Client: The site has a lone tryptophan on one of its strands, among methionines and valines. It belongs to the C-terminal domain-containing protein of an extracellular endo-alpha-(1->5)-L-arabinanase from a Gammaproteobacteria bacterium.

The target sequence is MTLKSIFKLSLISLLLSSSGIFAADNSAVLGQWTLDMSVQGNAVSVDLAITEDGNGLAGTWTGPAGTNTLSGVSFDGDSLSFSMQTQQGTMNVSFELDDNTLDGSLSTPMGDLPIVGKKSS

The starting minibinder, 84 residues long, is SEEEELKKKAKKIVKKFEKFAKKRYSPQHFKEVMKMVRNTASSGTAESVLKLLYFLLLLFRIRPPGEPDEEKDELFKEIEKALQ

Computed backbone of the complex, before any changes:
Amino acid sequence: MTLKSIFKLSLISLLLSSSGIFAADNSAVLGQWTLDMSVQGNAVSVDLAITEDGNGLAGTWTGPAGTNTLSGVSFDGDSLSFSMQTQQGTMNVSFELDDNTLDGSLSTPMGDLPIVGKKSS
Amino acid sequence: SEEEELKKKAKKIVKKFEKFAKKRYSPQHFKEVMKMVRNTASSGTAESVLKLLYFLLLLFRIRPPGEPDEEKDELFKEIEKALQ
């Protein structure tokens, strides 16, 4: 009698304890974003799409001349980061999320470029 | 002078960038980027024009998978050398 009761309570406790730890809510960053930059006084915009599958977050960065697949997309509830591989090396992007605004920068060999993102859908 | 020499280099690089961009960008995007170049040249320095070209090459044409672009790579090297 005692062993069966302990086993049932153990199973319920383990399920309740573990489910909350592995449940990440990425909904705040999922979707389409417009990223705005200023380059030598000129407004430049690109499109960012963040998606999720069974293996985690993924996305694309789309400029006028094509689309790049993101690497290492990570979100911790406050900060979104990812990388892009290019002929000029790895470009790293990091943002702080505030409501529907991303505020951050792109790191390049020529320096950092501030970026503001707005959710478009 | 060093400033006049940088202006000469920047003018040559702008001509190369224009030929590159005309071949690779849509007519609309080509007009947009050349408008940016002209505006920056009229109100800024040779250095600011070269920095603009660097970021336009970087942001507007990210490398397609598996194919190097020697003309783009040469432009990057020329810009970097001029800005040293």
């Amino acid at each position: 009698m005692t062993l069966k009761s302990i086993f049932k309570l153990s199973l319920i406790s383990l399920l309740l304890s573990s489910s909350g730890i592995f449940a990440a809510d990425n909904s705040a960053v999922l979707g389409q974003w417009t990223l705005d930059m200023s380059v030598q006084g000129n407004a430049v915009s690109v499109d960012l799409a963040i998606t999720e599958d069974g293996n985690g977050l993924a996305g694309t960065w789309t400029g006028p001349a094509g689309t790049n697949t993101l690497s290492g997309v990570s979100f911790d509830g406050d900060s979104l980061s990812f990388s892009m591989q290019t002929q000029q090396g790895t470009m790293n992007v990091s943002f702080e999320l505030d409501d529907n605004t991303l505020d951050g920068s792109l790191s390049t060999p020529m320096g950092d470029l501030p970026i503001v993102g707005k959710k478009s859908s | 002078s060093e400033e006049e020499e940088l202006k000469k280099k920047a003018k040559k690089i702008v001509k190369k960038f224009e030929k590159f961009a005309k071949k690779r960008y849509s007519p609309q995007h080509f007009k947009e980027v050349m408008k940016m170049v002209r505006n920056t040249a009229s109100s800024g320095t040779a250095e600011s024009v070269l920095k603009l070209l660097y970021f336009l090459l970087l942001l507007f044409r990210i490398r397609p998978p598996g194919e190097p672009d020697e003309e783009k790579d040469e432009l990057f090297k020329e810009i970097e050398k001029a800005l040293q």

Consultant: All the structures and binding effects we discuss are computed rather than measured. Every change is in the binder, and each mutant is compared with the template, the best design so far.

Client: Does the p.Leu52Pro, p.Phe60Ser mutant retain less affinity than the starting template?

Consultant: Yes, it is predicted to retain far less. In helix 3, Leu52 rests against target Val39 and Gln40, and Phe60 against target Val44 and Pro64. The mutant has no reliable pose, but proline probably disrupts the helix, and serine offers little nonpolar surface.

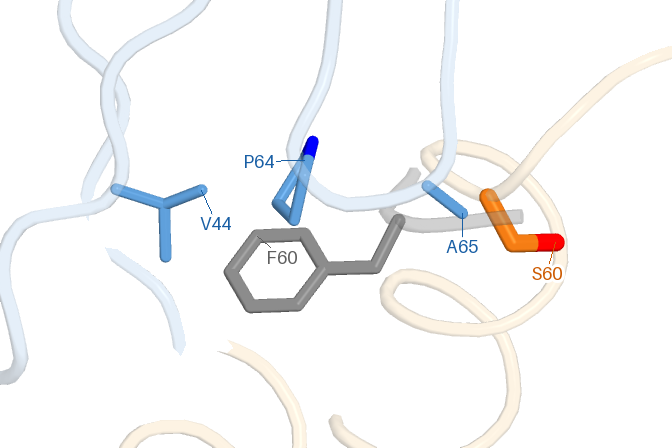
The p.Phe60Ser change near target Val44, Pro64 and Ala65, with the old side chain gray, the new one orange and target residues blue. Only one of the repeated predictions is pictured each time, with dashes for its possible hydrogen bonds; some don't hold up in repeat predictions, and the text doesn't count them.

Client: Suppose I introduce p.Met36Leu, p.Ser48Ala and p.Ile62Leu. What happens to binding?

Consultant: Predicted binding decreases sharply. Met36, in helix 2, touches target Asn42 and Val44. The shorter leucine reaches only Asn42, and binder Phe60 also loses Val44, which may explain the drop. Binder position 48 only grazes target Gln40, and 62 has no steady partner, before or after.

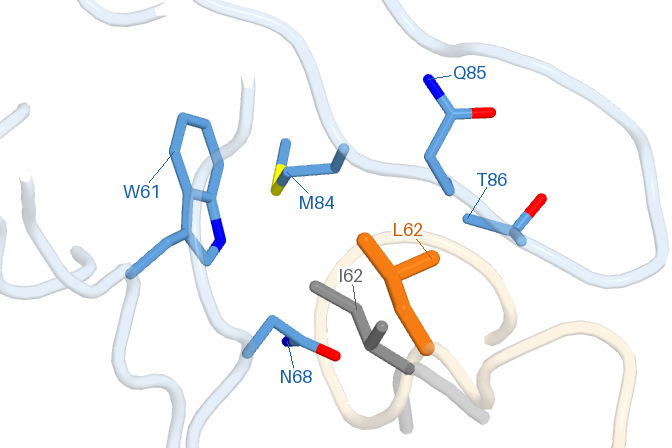
The p.Ile62Leu change near target Trp61, Asn68 and Met84.

Client: True or false: p.Thr40Val, p.Leu59Lys and p.Glu80Asp strengthen binding.

Consultant: False; modelled binding gets much weaker, with no dependable pose. Valine lacks the hydroxyl of Thr40, which hydrogen-bonds to target Asn42. Lysine puts a charge where Leu59 meets the nonpolar target Met37 and Trp61. Either could be costly, while Glu80 has no steady contact to lose.

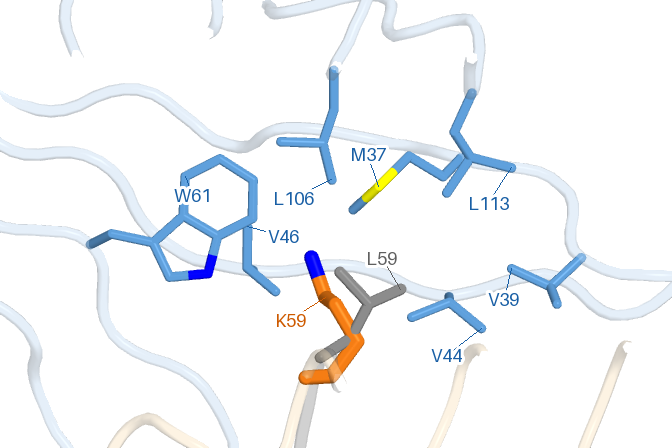
The p.Leu59Lys change, laid onto the earlier design's pose, near target Met37, Trp61 and Leu113.

Client: I need a binder at least as good as the template. Do p.Phe60Tyr, p.Phe76His and p.Leu83Met clear that bar?

Consultant: Yes, the mutant roughly matches it in the prediction. Tyr60 keeps a ring against target Val44 and Pro64. In helix 4, His76 still meets target Gln88, and Met83 target Met110. Binder Phe55 loses Met110 at no evident cost.

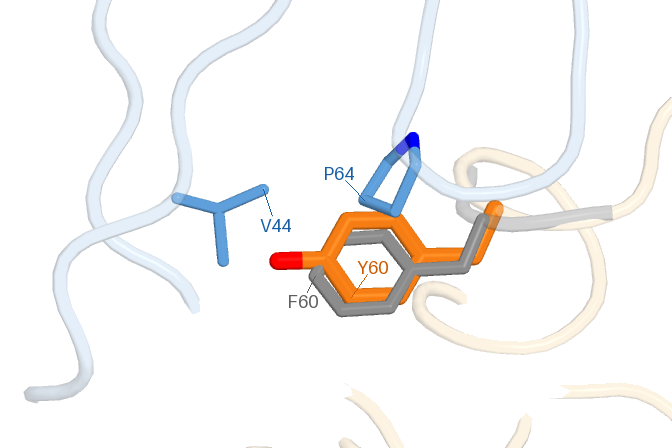
The p.Phe60Tyr change beside target Val44 and Pro64.

Client: Identify the impact of p.Leu59Gln, p.Phe76Met and p.Leu83Val.

Consultant: Computed binding strength decreases. Gln59 only brushes the target, giving up leucine's hold on target Met37 and Trp61, and binder Phe60 slips from target Val44 and Pro64 to Ala65. Met76 and Val83 keep their partners, so I suspect the polar amide in a greasy spot.

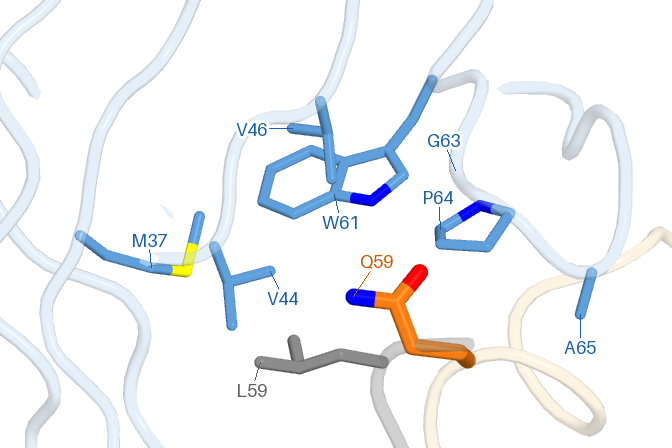
The p.Leu59Gln change near target Met37, Val44 and Trp61.

Client: Does the p.Leu59Ala, p.Arg61Pro, p.Lys72Gln mutant retain less affinity?

Consultant: Yes, it is expected to retain less. The backbone of Ala59 hydrogen-bonds to target Trp61, but a methyl group probably cannot fill leucine's space against that ring and target Met37. Binder loop residue 61 trades a faint touch on target Ala65 for contact with Asn68, and 72 remains without a steady partner.

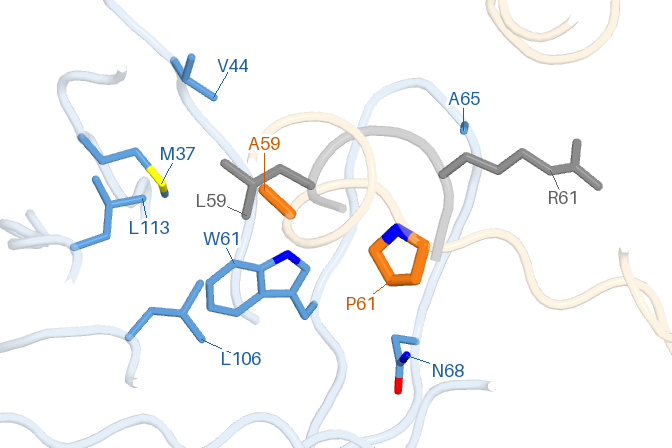
The p.Leu59Ala and p.Arg61Pro changes near target Met37, Trp61, Ala65 and Asn68.

Client: What if I introduce p.Met36Phe, p.Thr40Leu and p.Phe60Tyr?

Consultant: Predicted binding decreases. Phe36 keeps target Asn42 but loses Val44, and Leu40 swaps the hydrogen bond to Asn42 for contact with target Gln40. Tyr60 keeps its partners and was tolerated earlier, which points toward the helix 2 changes.

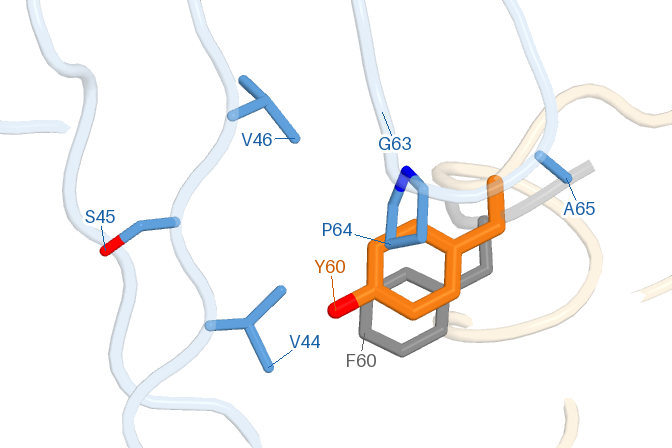
The p.Phe60Tyr change near target Val44, Val46 and Pro64.

Client: True or false: p.Phe55Trp, p.Leu59Ile and p.Lys72His strengthen binding.

Consultant: True, predicted binding improves, and this becomes the template. In helix 3, Trp55 keeps target Val39, Thr108, Met110 and Leu113 and adds Gly111. Ile59 keeps target Met37, gains Leu113, and meets Trp61 through a backbone hydrogen bond. His72 just grazes target Gln88. Fuller coverage of the nonpolar strands may be the reason, but no single change can take the credit.

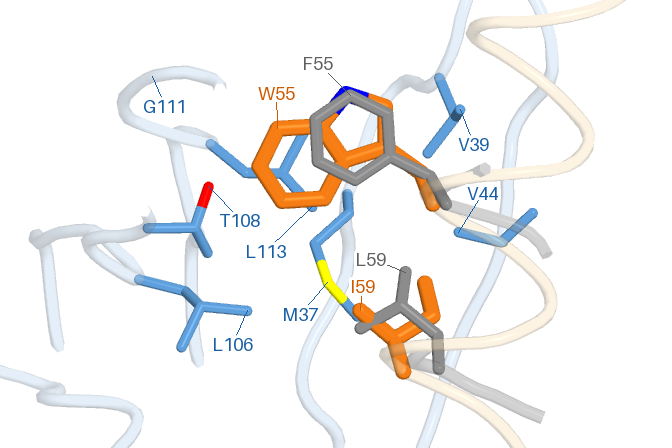
The p.Phe55Trp and p.Leu59Ile changes near target Met37, Val39, Gly111 and Leu113.

Client: Is a mutant with p.Tyr25Met, p.Asn39Leu and p.Phe76Gln at least as good as this template?

Consultant: Yes, it is modelled as about equal, so the template stays. Loop residue Met25 adds target Pro64 to Ala65, and Gln76 adds a hydrogen bond to target Gln88. Leu39 loses a slight touch on target Asn42, and binder Trp55 loses target Met110. These shifts may cancel, or simply matter little.

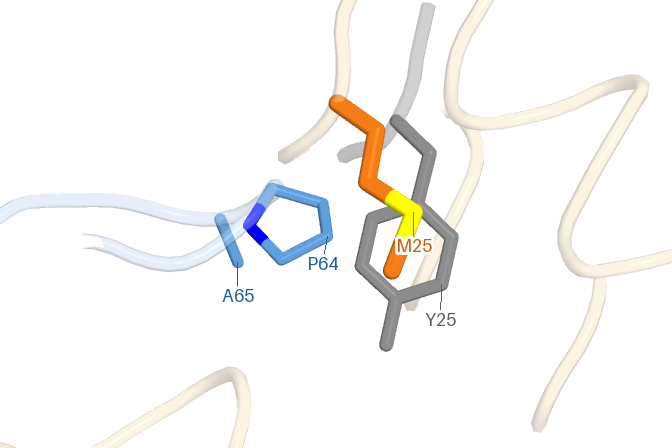
The p.Tyr25Met change beside target Pro64 and Ala65.

Client: Identify the impact of p.Thr40Val, p.Ile62Leu and p.Phe76Met.

Consultant: Computed binding strength falls steeply. Valine resembles threonine in shape but loses the hydrogen bond to target Asn42, a plausible cause. Loop residue Ile62 lies against target Trp61, Asn68, Met84 and Thr86 in this template; leucine keeps all four, meeting Asn68 by a backbone hydrogen bond. Met76 loosens its contact with target Gln88.

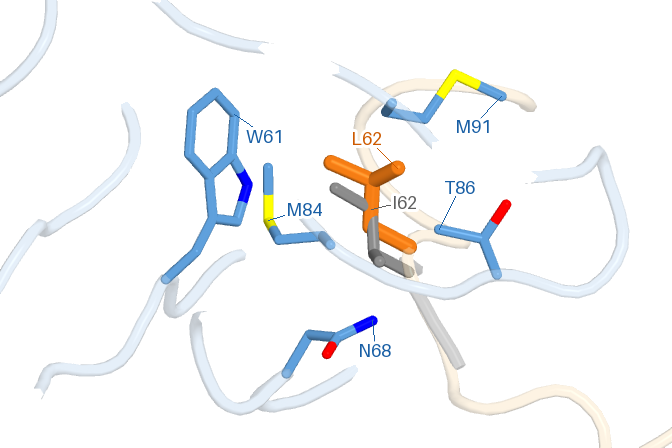
The p.Ile62Leu change near target Trp61, Asn68, Met84 and Thr86.

Client: Does the p.Thr40Ala, p.Phe60Leu mutant retain less affinity?

Consultant: Yes, far less in the prediction. Ala40 loses the bond to target Asn42. Phe60 spans target Val44, Val46 and Pro64, with a backbone bond to Ala65, whereas leucine keeps only Pro64. Binder Asp73 also loses its bond to target Gln88. Both smaller side chains appear to leave gaps.

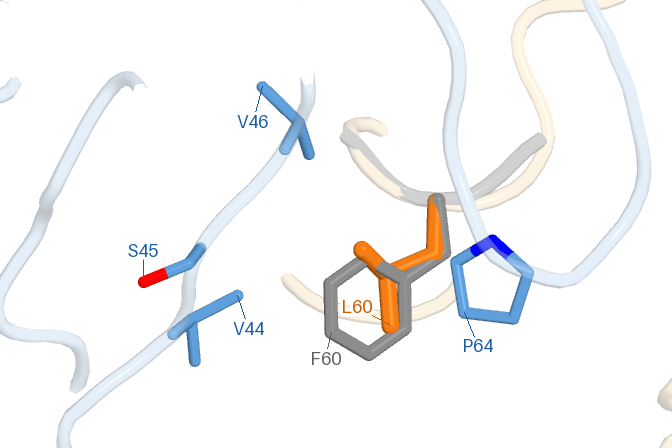
The p.Phe60Leu change near target Val44, Val46 and Pro64.

Client: Suppose I introduce p.Trp55Phe, p.Leu56Asn and p.Leu83Ile. What happens?

Consultant: Predicted binding decreases sharply. Phe55 gives up only target Gly111, Asn56 loses a light touch on target Val44, and Ile83 still meets target Met110. These contacts don't explain so large a drop. Asparagine is a poor helix former and may unsettle helix 3.

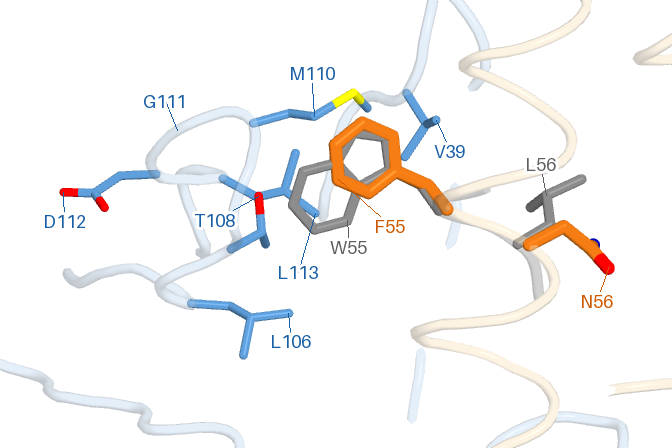
The p.Trp55Phe and p.Leu56Asn changes near target Val39, Gly111 and Leu113.

Client: True or false: p.Leu58Ala and p.Glu67Met strengthen binding.

Consultant: False; modelled binding gets much weaker, and the pose is uncertain. Leu58, in helix 3, covers target Met91 and Thr108, while loop residue Glu67 only skims target Gln87. Losing leucine's nonpolar bulk seems the likelier cause.

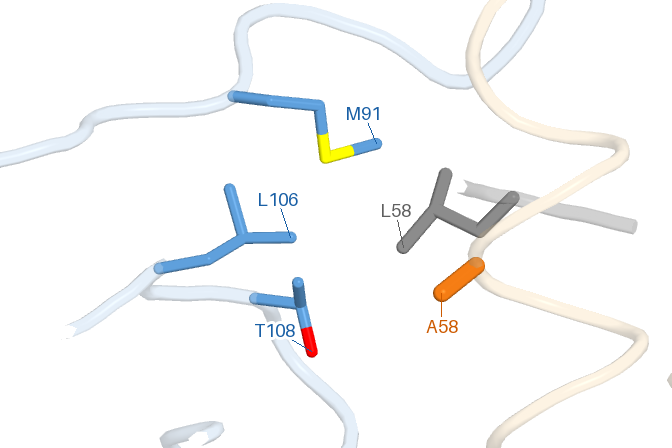
The p.Leu58Ala change, laid onto the earlier design's pose, near target Met91, Leu106 and Thr108.

Client: Do p.Met36Thr, p.Trp55His and p.Ile59Phe clear the bar set by the template?

Consultant: No, the mutant is predicted to fall far short, with no convincing pose. Threonine may be too short for target Val44, histidine too polar for target Val39 and Leu113, and phenylalanine too bulky beside target Met37. Their effects cannot be separated.

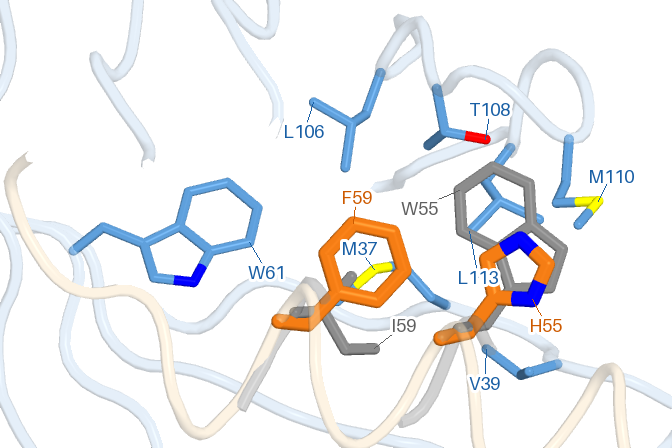
The p.Ile59Phe and p.Trp55His changes near target Met37, Val39, Trp61 and Leu113.

Client: Identify the impact of p.Tyr25Leu and p.Ile62Pro.

Consultant: Computed binding strength increases, and both changes enter the template. Leu25 adds target Pro64 to Ala65. Pro62 keeps target Trp61, Asn68 and Met84, trades Thr86 for Met91, and forms a backbone hydrogen bond to Asn68. Proline may stiffen the loop in a useful shape. Methionine at 25 made the same contacts as leucine in a mutant with no gain, which hints at the proline without proving it.

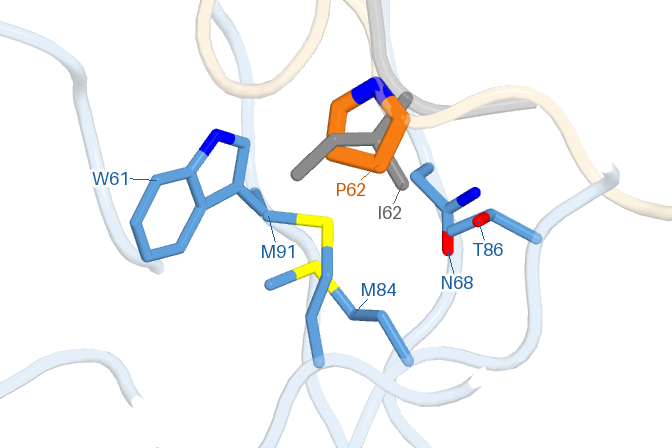
The p.Ile62Pro change near target Trp61, Asn68, Met84 and Met91.

Client: Does the p.Leu58Tyr, p.Arg63Phe, p.Asp73Glu mutant retain less affinity?

Consultant: Yes, it is expected to retain much less. Tyr58 keeps target Met91 and Thr108 but loses Gln88, and Glu73 moves its hydrogen bond from Gln88 to target Gln87. Phe63 keeps the backbone bond to Gln87 and also leans against it. Binder Ile59 loses its packing with target Trp61, so the larger ring at 58 may displace helix 3.

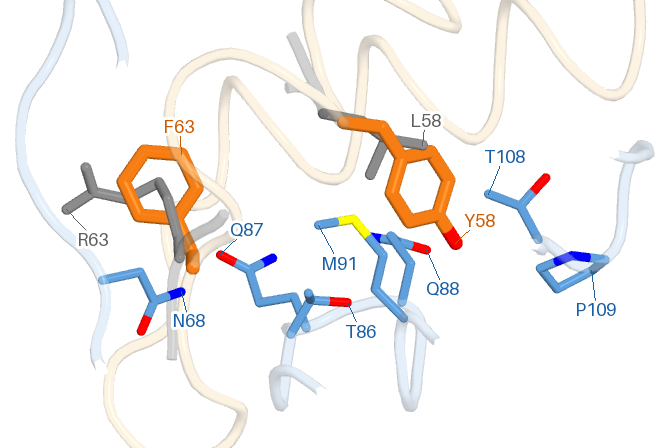
The p.Leu58Tyr and p.Arg63Phe changes near target Gln87, Gln88, Met91 and Thr108.

Client: What if I introduce p.Arg61Phe, p.Arg63Phe and p.Pro64Glu?

Consultant: Predicted binding increases, and all three loop changes carry forward. Phe61 keeps target Ala65 but gives up Gly66 and a bond to Thr67. Phe63 adds contact with target Ala65 and Gln87, and Glu64 replaces faint touches with a hydrogen bond to the backbone of target Thr69. Binder Phe60 gains target Val44 and Val46, though Pro62 loses target Trp61 and Met84. Phe63 appears here too, so the previous drop probably came from its companions.

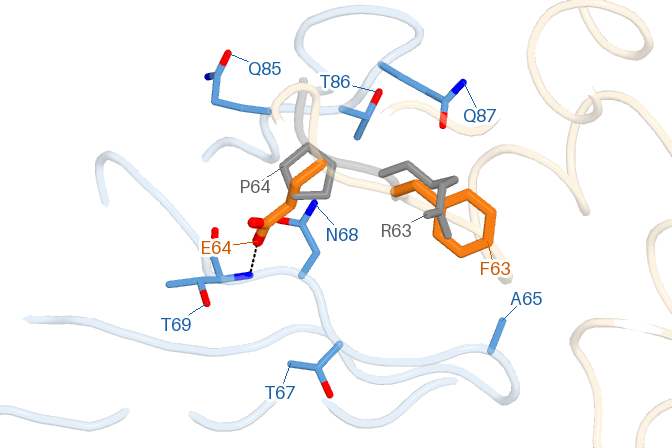
The p.Arg63Phe and p.Pro64Glu changes near target Ala65, Thr69 and Gln87.

Client: True or false: p.Trp55Phe, p.Phe60Tyr and p.His72Leu strengthen binding.

Consultant: False; modelled binding is essentially unchanged, and the template stays. Phe55 keeps target Val39, Thr108 and Leu113 while losing Leu106 and Gly111. Tyr60 keeps phenylalanine's nonpolar partners, and Leu72 loses the hydrogen bond to target Gln88. Neither tryptophan at 55 nor that bond seems essential here.

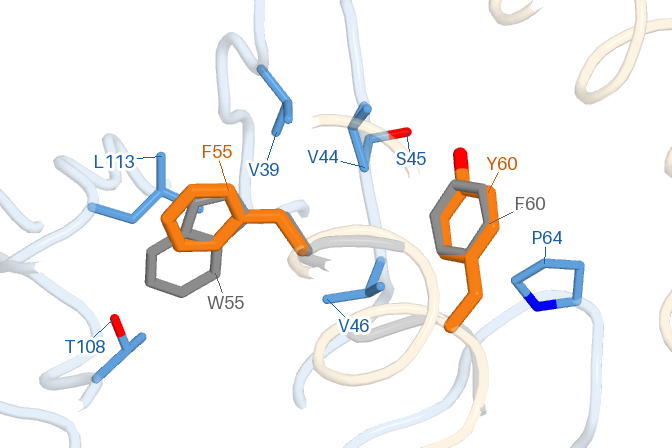
The p.Trp55Phe and p.Phe60Tyr changes near target Val39, Val44, Pro64 and Leu113.

Client: Which design is best overall?

Consultant: The current template, predicted to bind far better than the start, with a confidently modelled interface. It carries p.Tyr25Leu, p.Phe55Trp, p.Leu59Ile, p.Arg61Phe, p.Ile62Pro, p.Arg63Phe, p.Pro64Glu and p.Lys72His.

Its sequence is SEEEELKKKAKKIVKKFEKFAKKRLSPQHFKEVMKMVRNTASSGTAESVLKLLYWLLLIFFPFEPGEPDEEHDELFKEIEKALQ

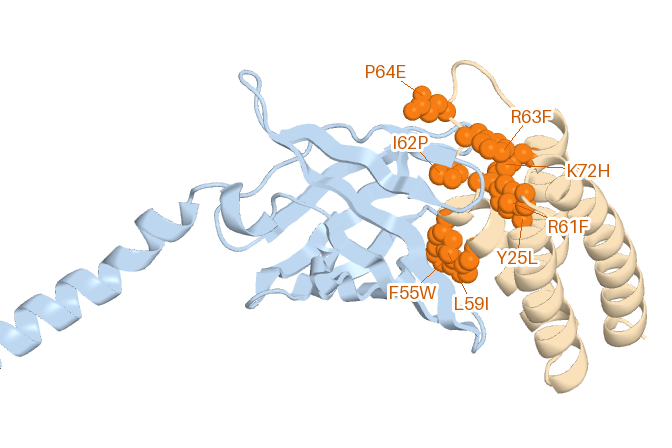
The whole final complex, with the target pale blue, the binder pale orange and side chains that differ from the start as orange spheres.

Client: So what does this target want from a binder?

Consultant: The predictions favor a nonpolar helix 3 face across the target's strands: leucine at binder 58 against target Met91 and Thr108, isoleucine or leucine at 59 against target Met37 and Trp61, tryptophan or phenylalanine at 55 over target Val39 and Leu113, and phenylalanine or tyrosine at 60 over target Val44 and Pro64. In helix 2 they favor Met36 reaching target Val44 and Thr40 bonding to target Asn42; every mutant replacing either fares worse. In the loop after helix 3, they favor Pro62 with Phe61, Phe63 and Glu64, following the target from Ala65 to Thr69 and at Gln87. Binder positions 76 and 83 look more forgiving.

Changes always come in groups, so each rule is an inference. Still, the predictions argue against proline or asparagine within helix 3, against polar, tiny or aromatic side chains at 59, against alanine or tyrosine at 58, and against losing the ring at 60.